Refining a minibinder against a bacterial VOC domain-containing protein

The target was a bacterial VOC domain-containing protein, possibly a single domain of it: MIAAVDHVQLAAPEGSEGALRAYYADILGMTEIVKPPALASRGGCWFQAGPVQLHLGIEQDFRPARKAHPGLRVTDIEAYAARLEERGAEVRWDGDLPGHRRFYSHDPVGNRLEFLERAA

The starting design was a 73-residue minibinder: SKEEEEDAFERAIEILQAMRAFAKRMLRKSSSSERRRRARRMLRTLRRELRRLRRALRRRKDRRDFGYHDDDQ

Here is the predicted structure of the unmutated complex.
């Protein structure tokens, strides 16, 4: 039986790792984790926040998806949105999902991310 | 094909422009001196890479437009 999401693979162009770290580690507050040695030569970088893992892998001829994106549950979403804005990430609030507060952001290479919290 | 290669260069330029816009916003918004310093380093690298790719794209377009018309005709 599927038990959980182990990780989400996202793509990025070669040479973007510095920008990705600025976004996922510094702005989002995730912790970079060490890639297995067997995969280290592929470039990219992996990030963790509690049970959540995002793996940014290098893709030749990278193109960000227009619709596909991860949805990430957060706590205290108003404070988290303020954190992102203060650090330079775009925050676009959306009211279309009943029972939730949510906003979208984009990483430096154009991947969309959704952040959400169940409304009280 | 050469048109496909030019499209790939144009896509790479667009991504670098997005990364540059991100770094500019980070520099403008952040109160952290460490974050501002990181943003400035990113901008220097991105501006250099954009100049390189734009020059390479121009050279490819010039070879397509001029490099074959005398030889092919």

The site combined a helical stretch of the target, including A19, A22, Y23 and D26, with the region around R87 and loops carrying F62 to P64, G88, P108 and V109. The binder faced it with two helices. All structures and effects described here came from comparing computed models, not from measurement.

Round 1 tested Q73R at the binder's last residue, a loop position with no lasting target contact. The predicted binding outcome, with the starting design as the point of comparison, was a wash. Arginine found no steady partner either, probably because it lay too far from the target. The replacement was not kept.

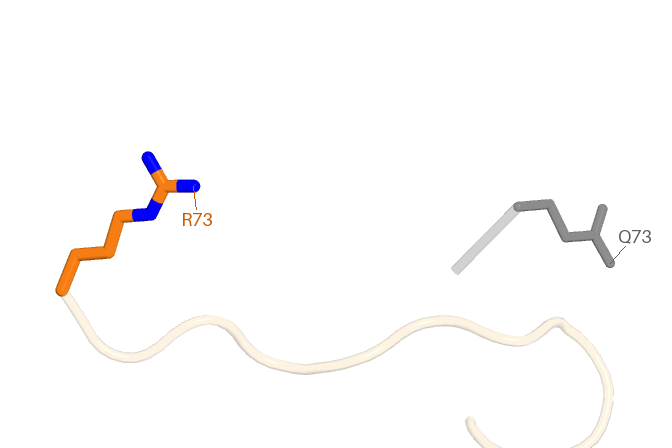
Q73R, with the old side chain gray and the new one orange; target residues, blue in these close-ups, are too distant to appear. Dashes in these pictures mark polar contacts in a single prediction; the text counts only contacts that most of the models share.

Round 2 tested F22I in the binder's first helix, where phenylalanine rested against target Y23, I27 and P108. Given F22I, the variant was expected to fall far short of the best design so far, and it was dropped. It could not be placed reliably on the target, so its contacts were unknown. A shorter, branched side chain plausibly could not fill the hydrophobic space the ring had occupied.

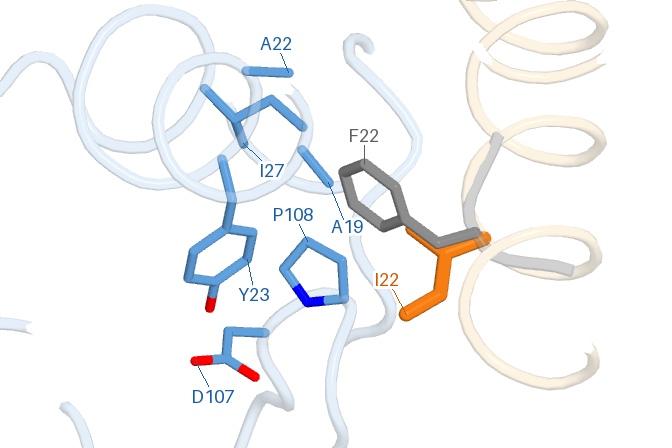
F22I laid onto the earlier pose, with target A19, A22, Y23, I27, D107 and P108.

Round 3 tested M26Q, replacing a binder methionine that leaned on target A22. Once M26Q was introduced, the design became a much weaker binder in the model, and it was set aside. Glutamine hydrogen-bonded to the backbone of target R87, and the pose shifted. The new polar bond apparently did not make up for the lost nonpolar contact.

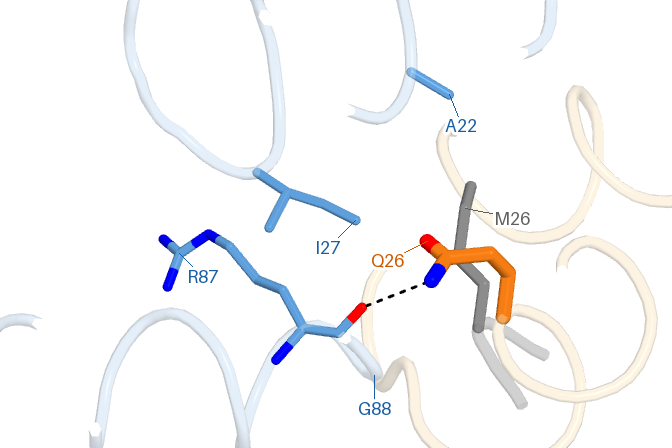
M26Q with target A22, I27, R87 and G88.

Round 4 tested K29R, where the binder's lysine lay against target G88. With this replacement, the binder was predicted to bind about equally well, so lysine stayed. Arginine preserved the G88 contact and added a hydrogen bond to the backbone of target E85. Such a bond may gain little when it merely replaces one to water.

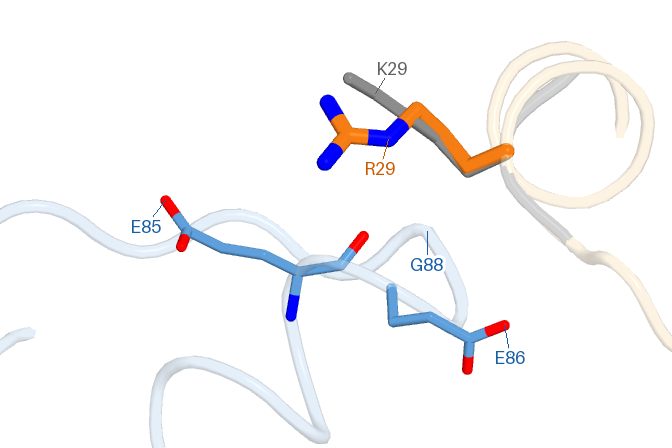
K29R with target E85, E86 and G88.

Round 5 paired R11A/K29E. Binder R11 touched target R63, bringing positive charges together, while K29 met target G88. The computed outcome against the best design so far was a large loss, and neither replacement was kept. A11 still touched R63 and E29 still touched G88, so the contacts explained little. A negative charge near target E85 and E86 may have been unfavorable, but the two effects could not be separated.

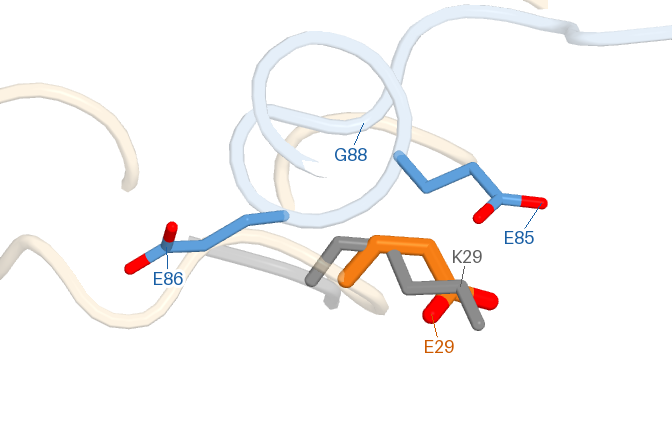
K29E with target E85, E86 and G88.

Round 6 tested R35Q in the binder's second helix. This arginine formed a salt bridge with target D26 and lay against target R87 despite their like charges. Given R35Q, the variant was expected to trail the best design so far by a wide margin, and it was discarded. Glutamine only grazed D26, suggesting that the salt bridge and close fit had outweighed any repulsion from R87.

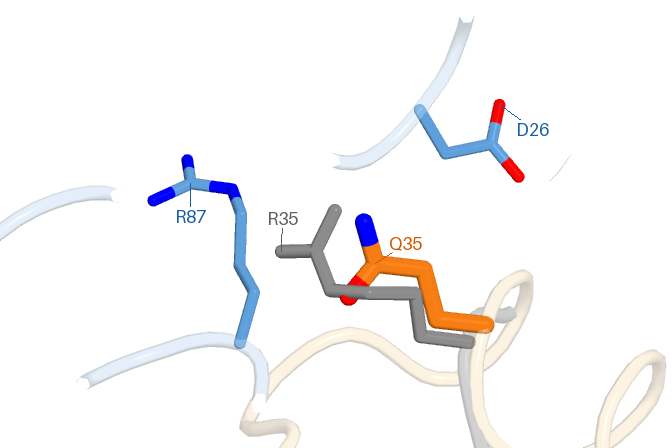
R35Q with target D26 and R87.

Round 7 tried R35K, replacing the same partner of target D26 and R87. With lysine in place, the design became a far weaker binder by prediction, so arginine remained. No dependable pose emerged. Together with the glutamine result, this suggested that positive charge was not enough, and that arginine's reach and flat, hydrogen-bonding guanidinium group mattered.

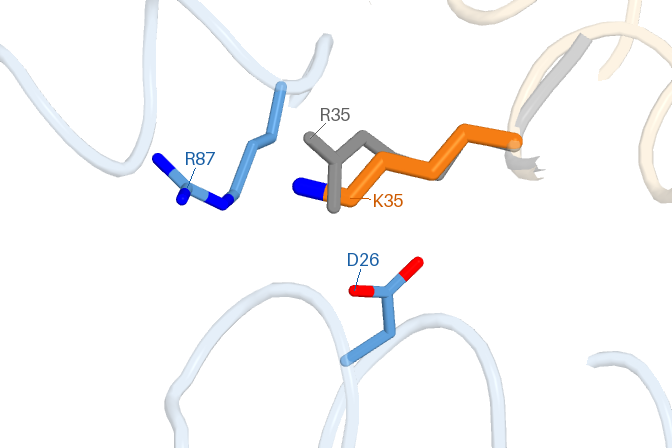
R35K laid onto the earlier pose, with target D26 and R87.

Round 8 paired I15Q/K29Q. Binder I15 nestled among target F62, P64 and V109, and K29 touched target G88. If both replacements were made, the model indicated, the binder would bind worse, and neither was adopted. Q15 met target P13 and F62 but lost P64 and V109, while Q29 retained G88. A polar amide probably suited that hydrophobic patch poorly, although removing the charge at position 29 could also have contributed.

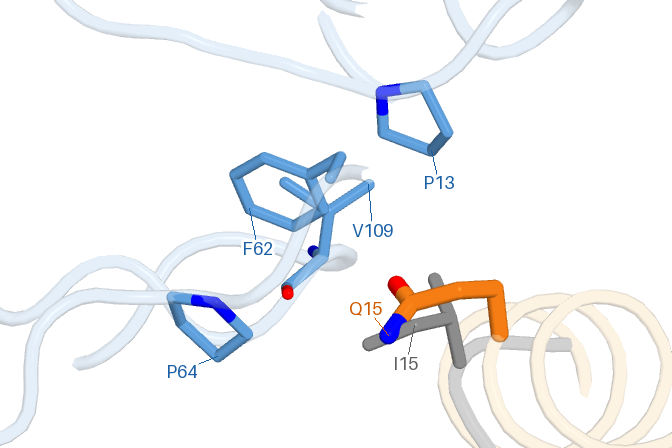
I15Q with target P13, F62, P64 and V109.

Round 9 tested A18M, where the binder's alanine only brushed target P108. The predicted binding outcome, relative to the best design so far, was a gain, and A18M was carried forward. Methionine reached target G110. Its long, flexible side chain probably covered surface that alanine could not, at a spot where glycine leaves the backbone accessible.

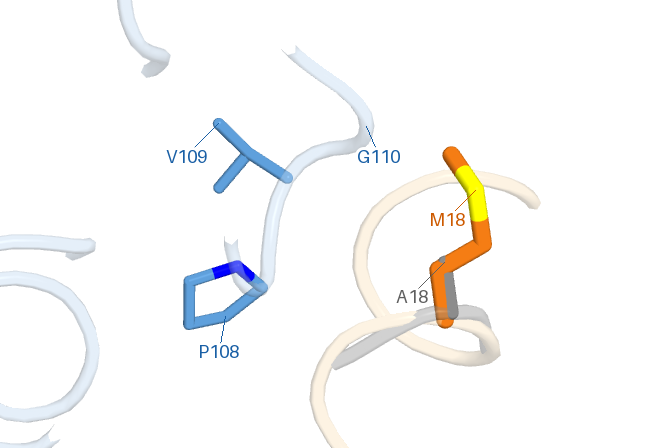
A18M with target P108, V109 and G110.

Round 10 paired M18Q/K29E, replacing the binder residues that rested on target G110 and G88, respectively. Given this pair, the variant was expected to bind far less well than the best design so far, and it was dropped. Q18 merely skimmed target P108, V109 and G110, and E29 skimmed E86 and G88. Binder M19 also lost its backbone hydrogen bond to target P108. K29E had now appeared in two large predicted losses, which made it suspect, but never on its own.

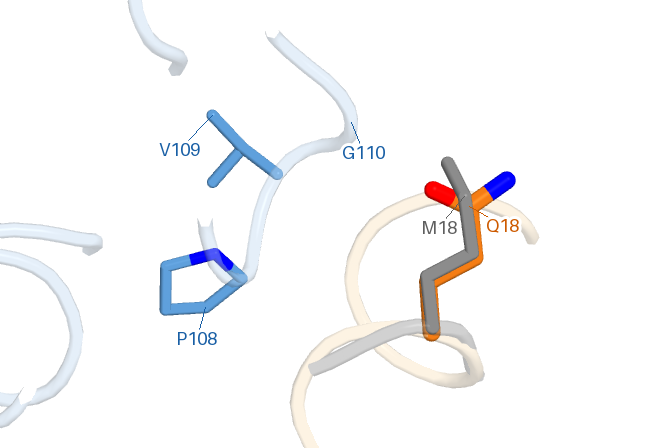
M18Q with target P108, V109 and G110.

Round 11 paired R11N/A12Q. Binder R11 sat near the like charge of target R63, while A12 had no steady contact. Once these were introduced, the modelled binder was neither appreciably tighter nor weaker, and the pair was not kept. N11 touched R63 and hydrogen-bonded both to it and to the backbone of target F62, while Q12 found no partner. The contacts did not explain why these favorable-looking changes brought no benefit.

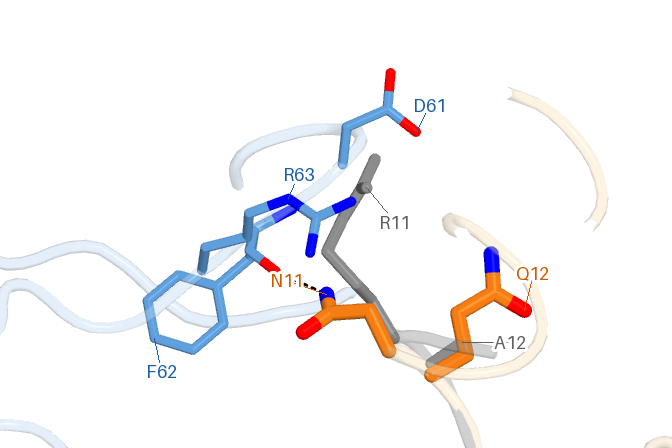
R11N/A12Q with target D61, F62 and R63.

Round 12 paired R11N/E14R, again replacing the binder arginine near target R63, along with a glutamate that had no lasting target contact. With both made, the binder was predicted to bind better, and both joined M18 in the best design so far. N11 touched R63 and hydrogen-bonded to the backbone of target F62. R14 made no steady contact, but binder D7 gained a salt bridge with R63. Rearranging the nearby charges may have favored that bridge. Since R11N had brought no gain alongside A12Q, the credit belonged to the combination.

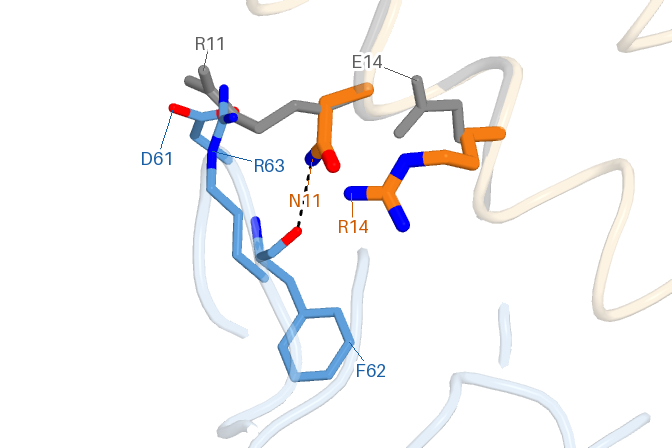
R11N/E14R with target D61, F62 and R63.

Round 13 paired M18F/M19I. In the current model, binder M18 only lightly touched target P108, V109 and G110, while M19 lay against S16, P108 and V109. The computed outcome against the best design so far was a loss, and both methionines stayed. F18 grazed P108 and V109. I19 contacted both and made a backbone hydrogen bond with P108, but no longer reached S16, perhaps because isoleucine is shorter.

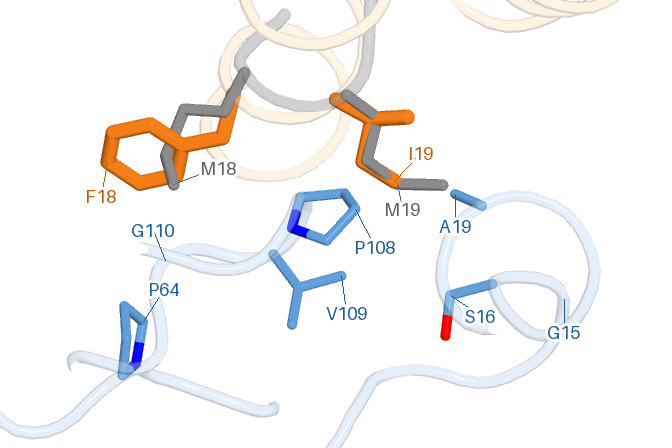
M18F/M19I with target G15, S16, A19, P64, P108, V109 and G110.

Round 14 tested M18F alone, replacing the binder methionine that skimmed target P108, V109 and G110. Given M18F, the variant was expected to roughly equal the best design so far, and it was not adopted. The ring settled against those residues and binder F22 gained target D107, but binder I15 lost V109 and M19 lost P108. The ring seemed to redistribute contact rather than add to it. This result also pointed to M19I as the source of the previous round's loss.

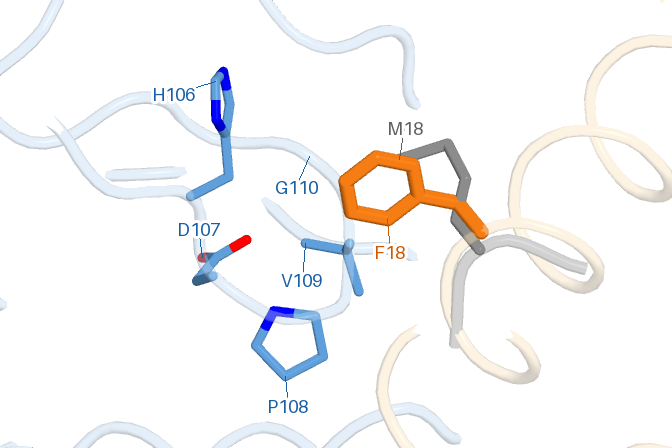
M18F with target H106, D107, P108, V109 and G110.

Round 15 tested T45D, at a position in the binder's second helix with no persistent target contact. With aspartate introduced, the design was predicted to be neither a tighter nor a weaker binder, and threonine stayed. Aspartate also made no steady contact, probably leaving its charge too remote to matter.

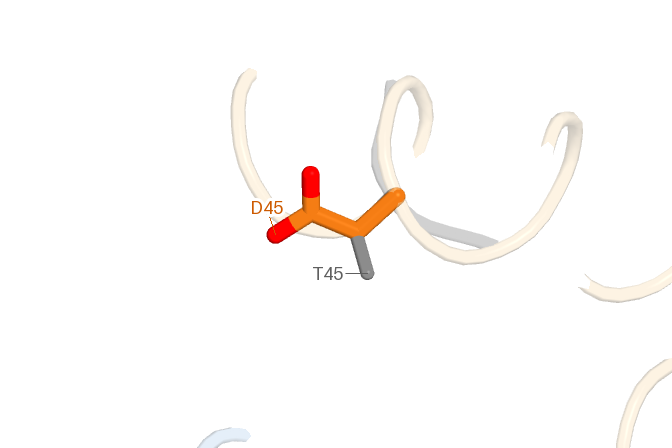
T45D, with no target residue close enough to be drawn.

Round 16 paired I15A/E49Q. Binder I15 lay among target P13, F62, P64 and V109, whereas E49 had no steady partner. If both were made, the binder was expected to bind worse, and the pair was set aside. A15 retained only P13, and Q49 stayed out of contact. Binder M18 and M19 gained target G110 and A19, respectively, but the D7 salt bridge and N11 hydrogen bond disappeared. Shrinking position 15 probably loosened this end of the interface, though it was not tested alone.

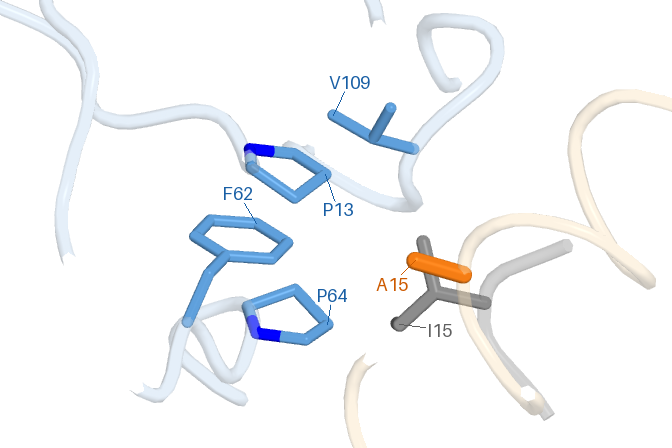
I15A with target P13, F62, P64 and V109.

The best design overall came from round 12 and carried R11N/E14R/A18M. It had a confidently modelled interface and was predicted to bind far better than the starting design. Its sequence was: SKEEEEDAFENAIRILQMMRAFAKRMLRKSSSSERRRRARRMLRTLRRELRRLRRALRRRKDRRDFGYHDDDQ

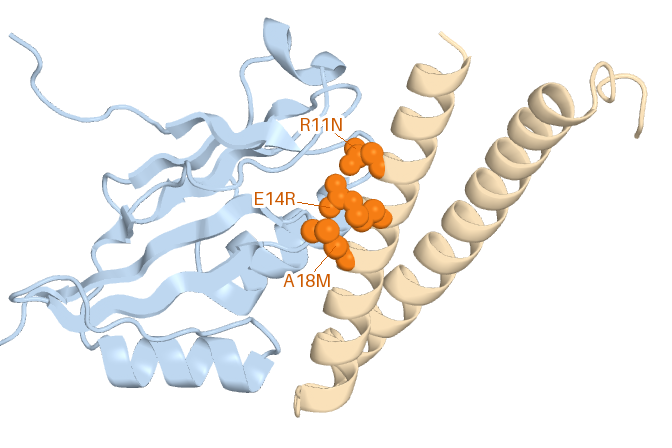
The final complex, with the target pale blue, the binder pale orange and the side chains that differ from the start as orange spheres.

For this target, the predictions favored a hydrophobic face on the binder's first helix: I15 against the target patch around F62 and P64, M19 spanning target S16, P108 and V109, an aromatic F22 against target Y23 and I27, and M26 on target A22. Binder position 18 suited a large nonpolar side chain, either methionine or phenylalanine.

Around that face, they favored arginine specifically at binder position 35 for target D26, lysine or arginine at 29 beside target G88, and N11 together with R14, which let binder D7 pair with target R63. Binder R25, R38 and M42 also made contacts but went untested. The predictions argued against shorter or polar side chains on the hydrophobic face and, less conclusively, against glutamate at binder position 29. An extra hydrogen bond did not by itself improve predicted binding, nor did lone charge changes away from the interface.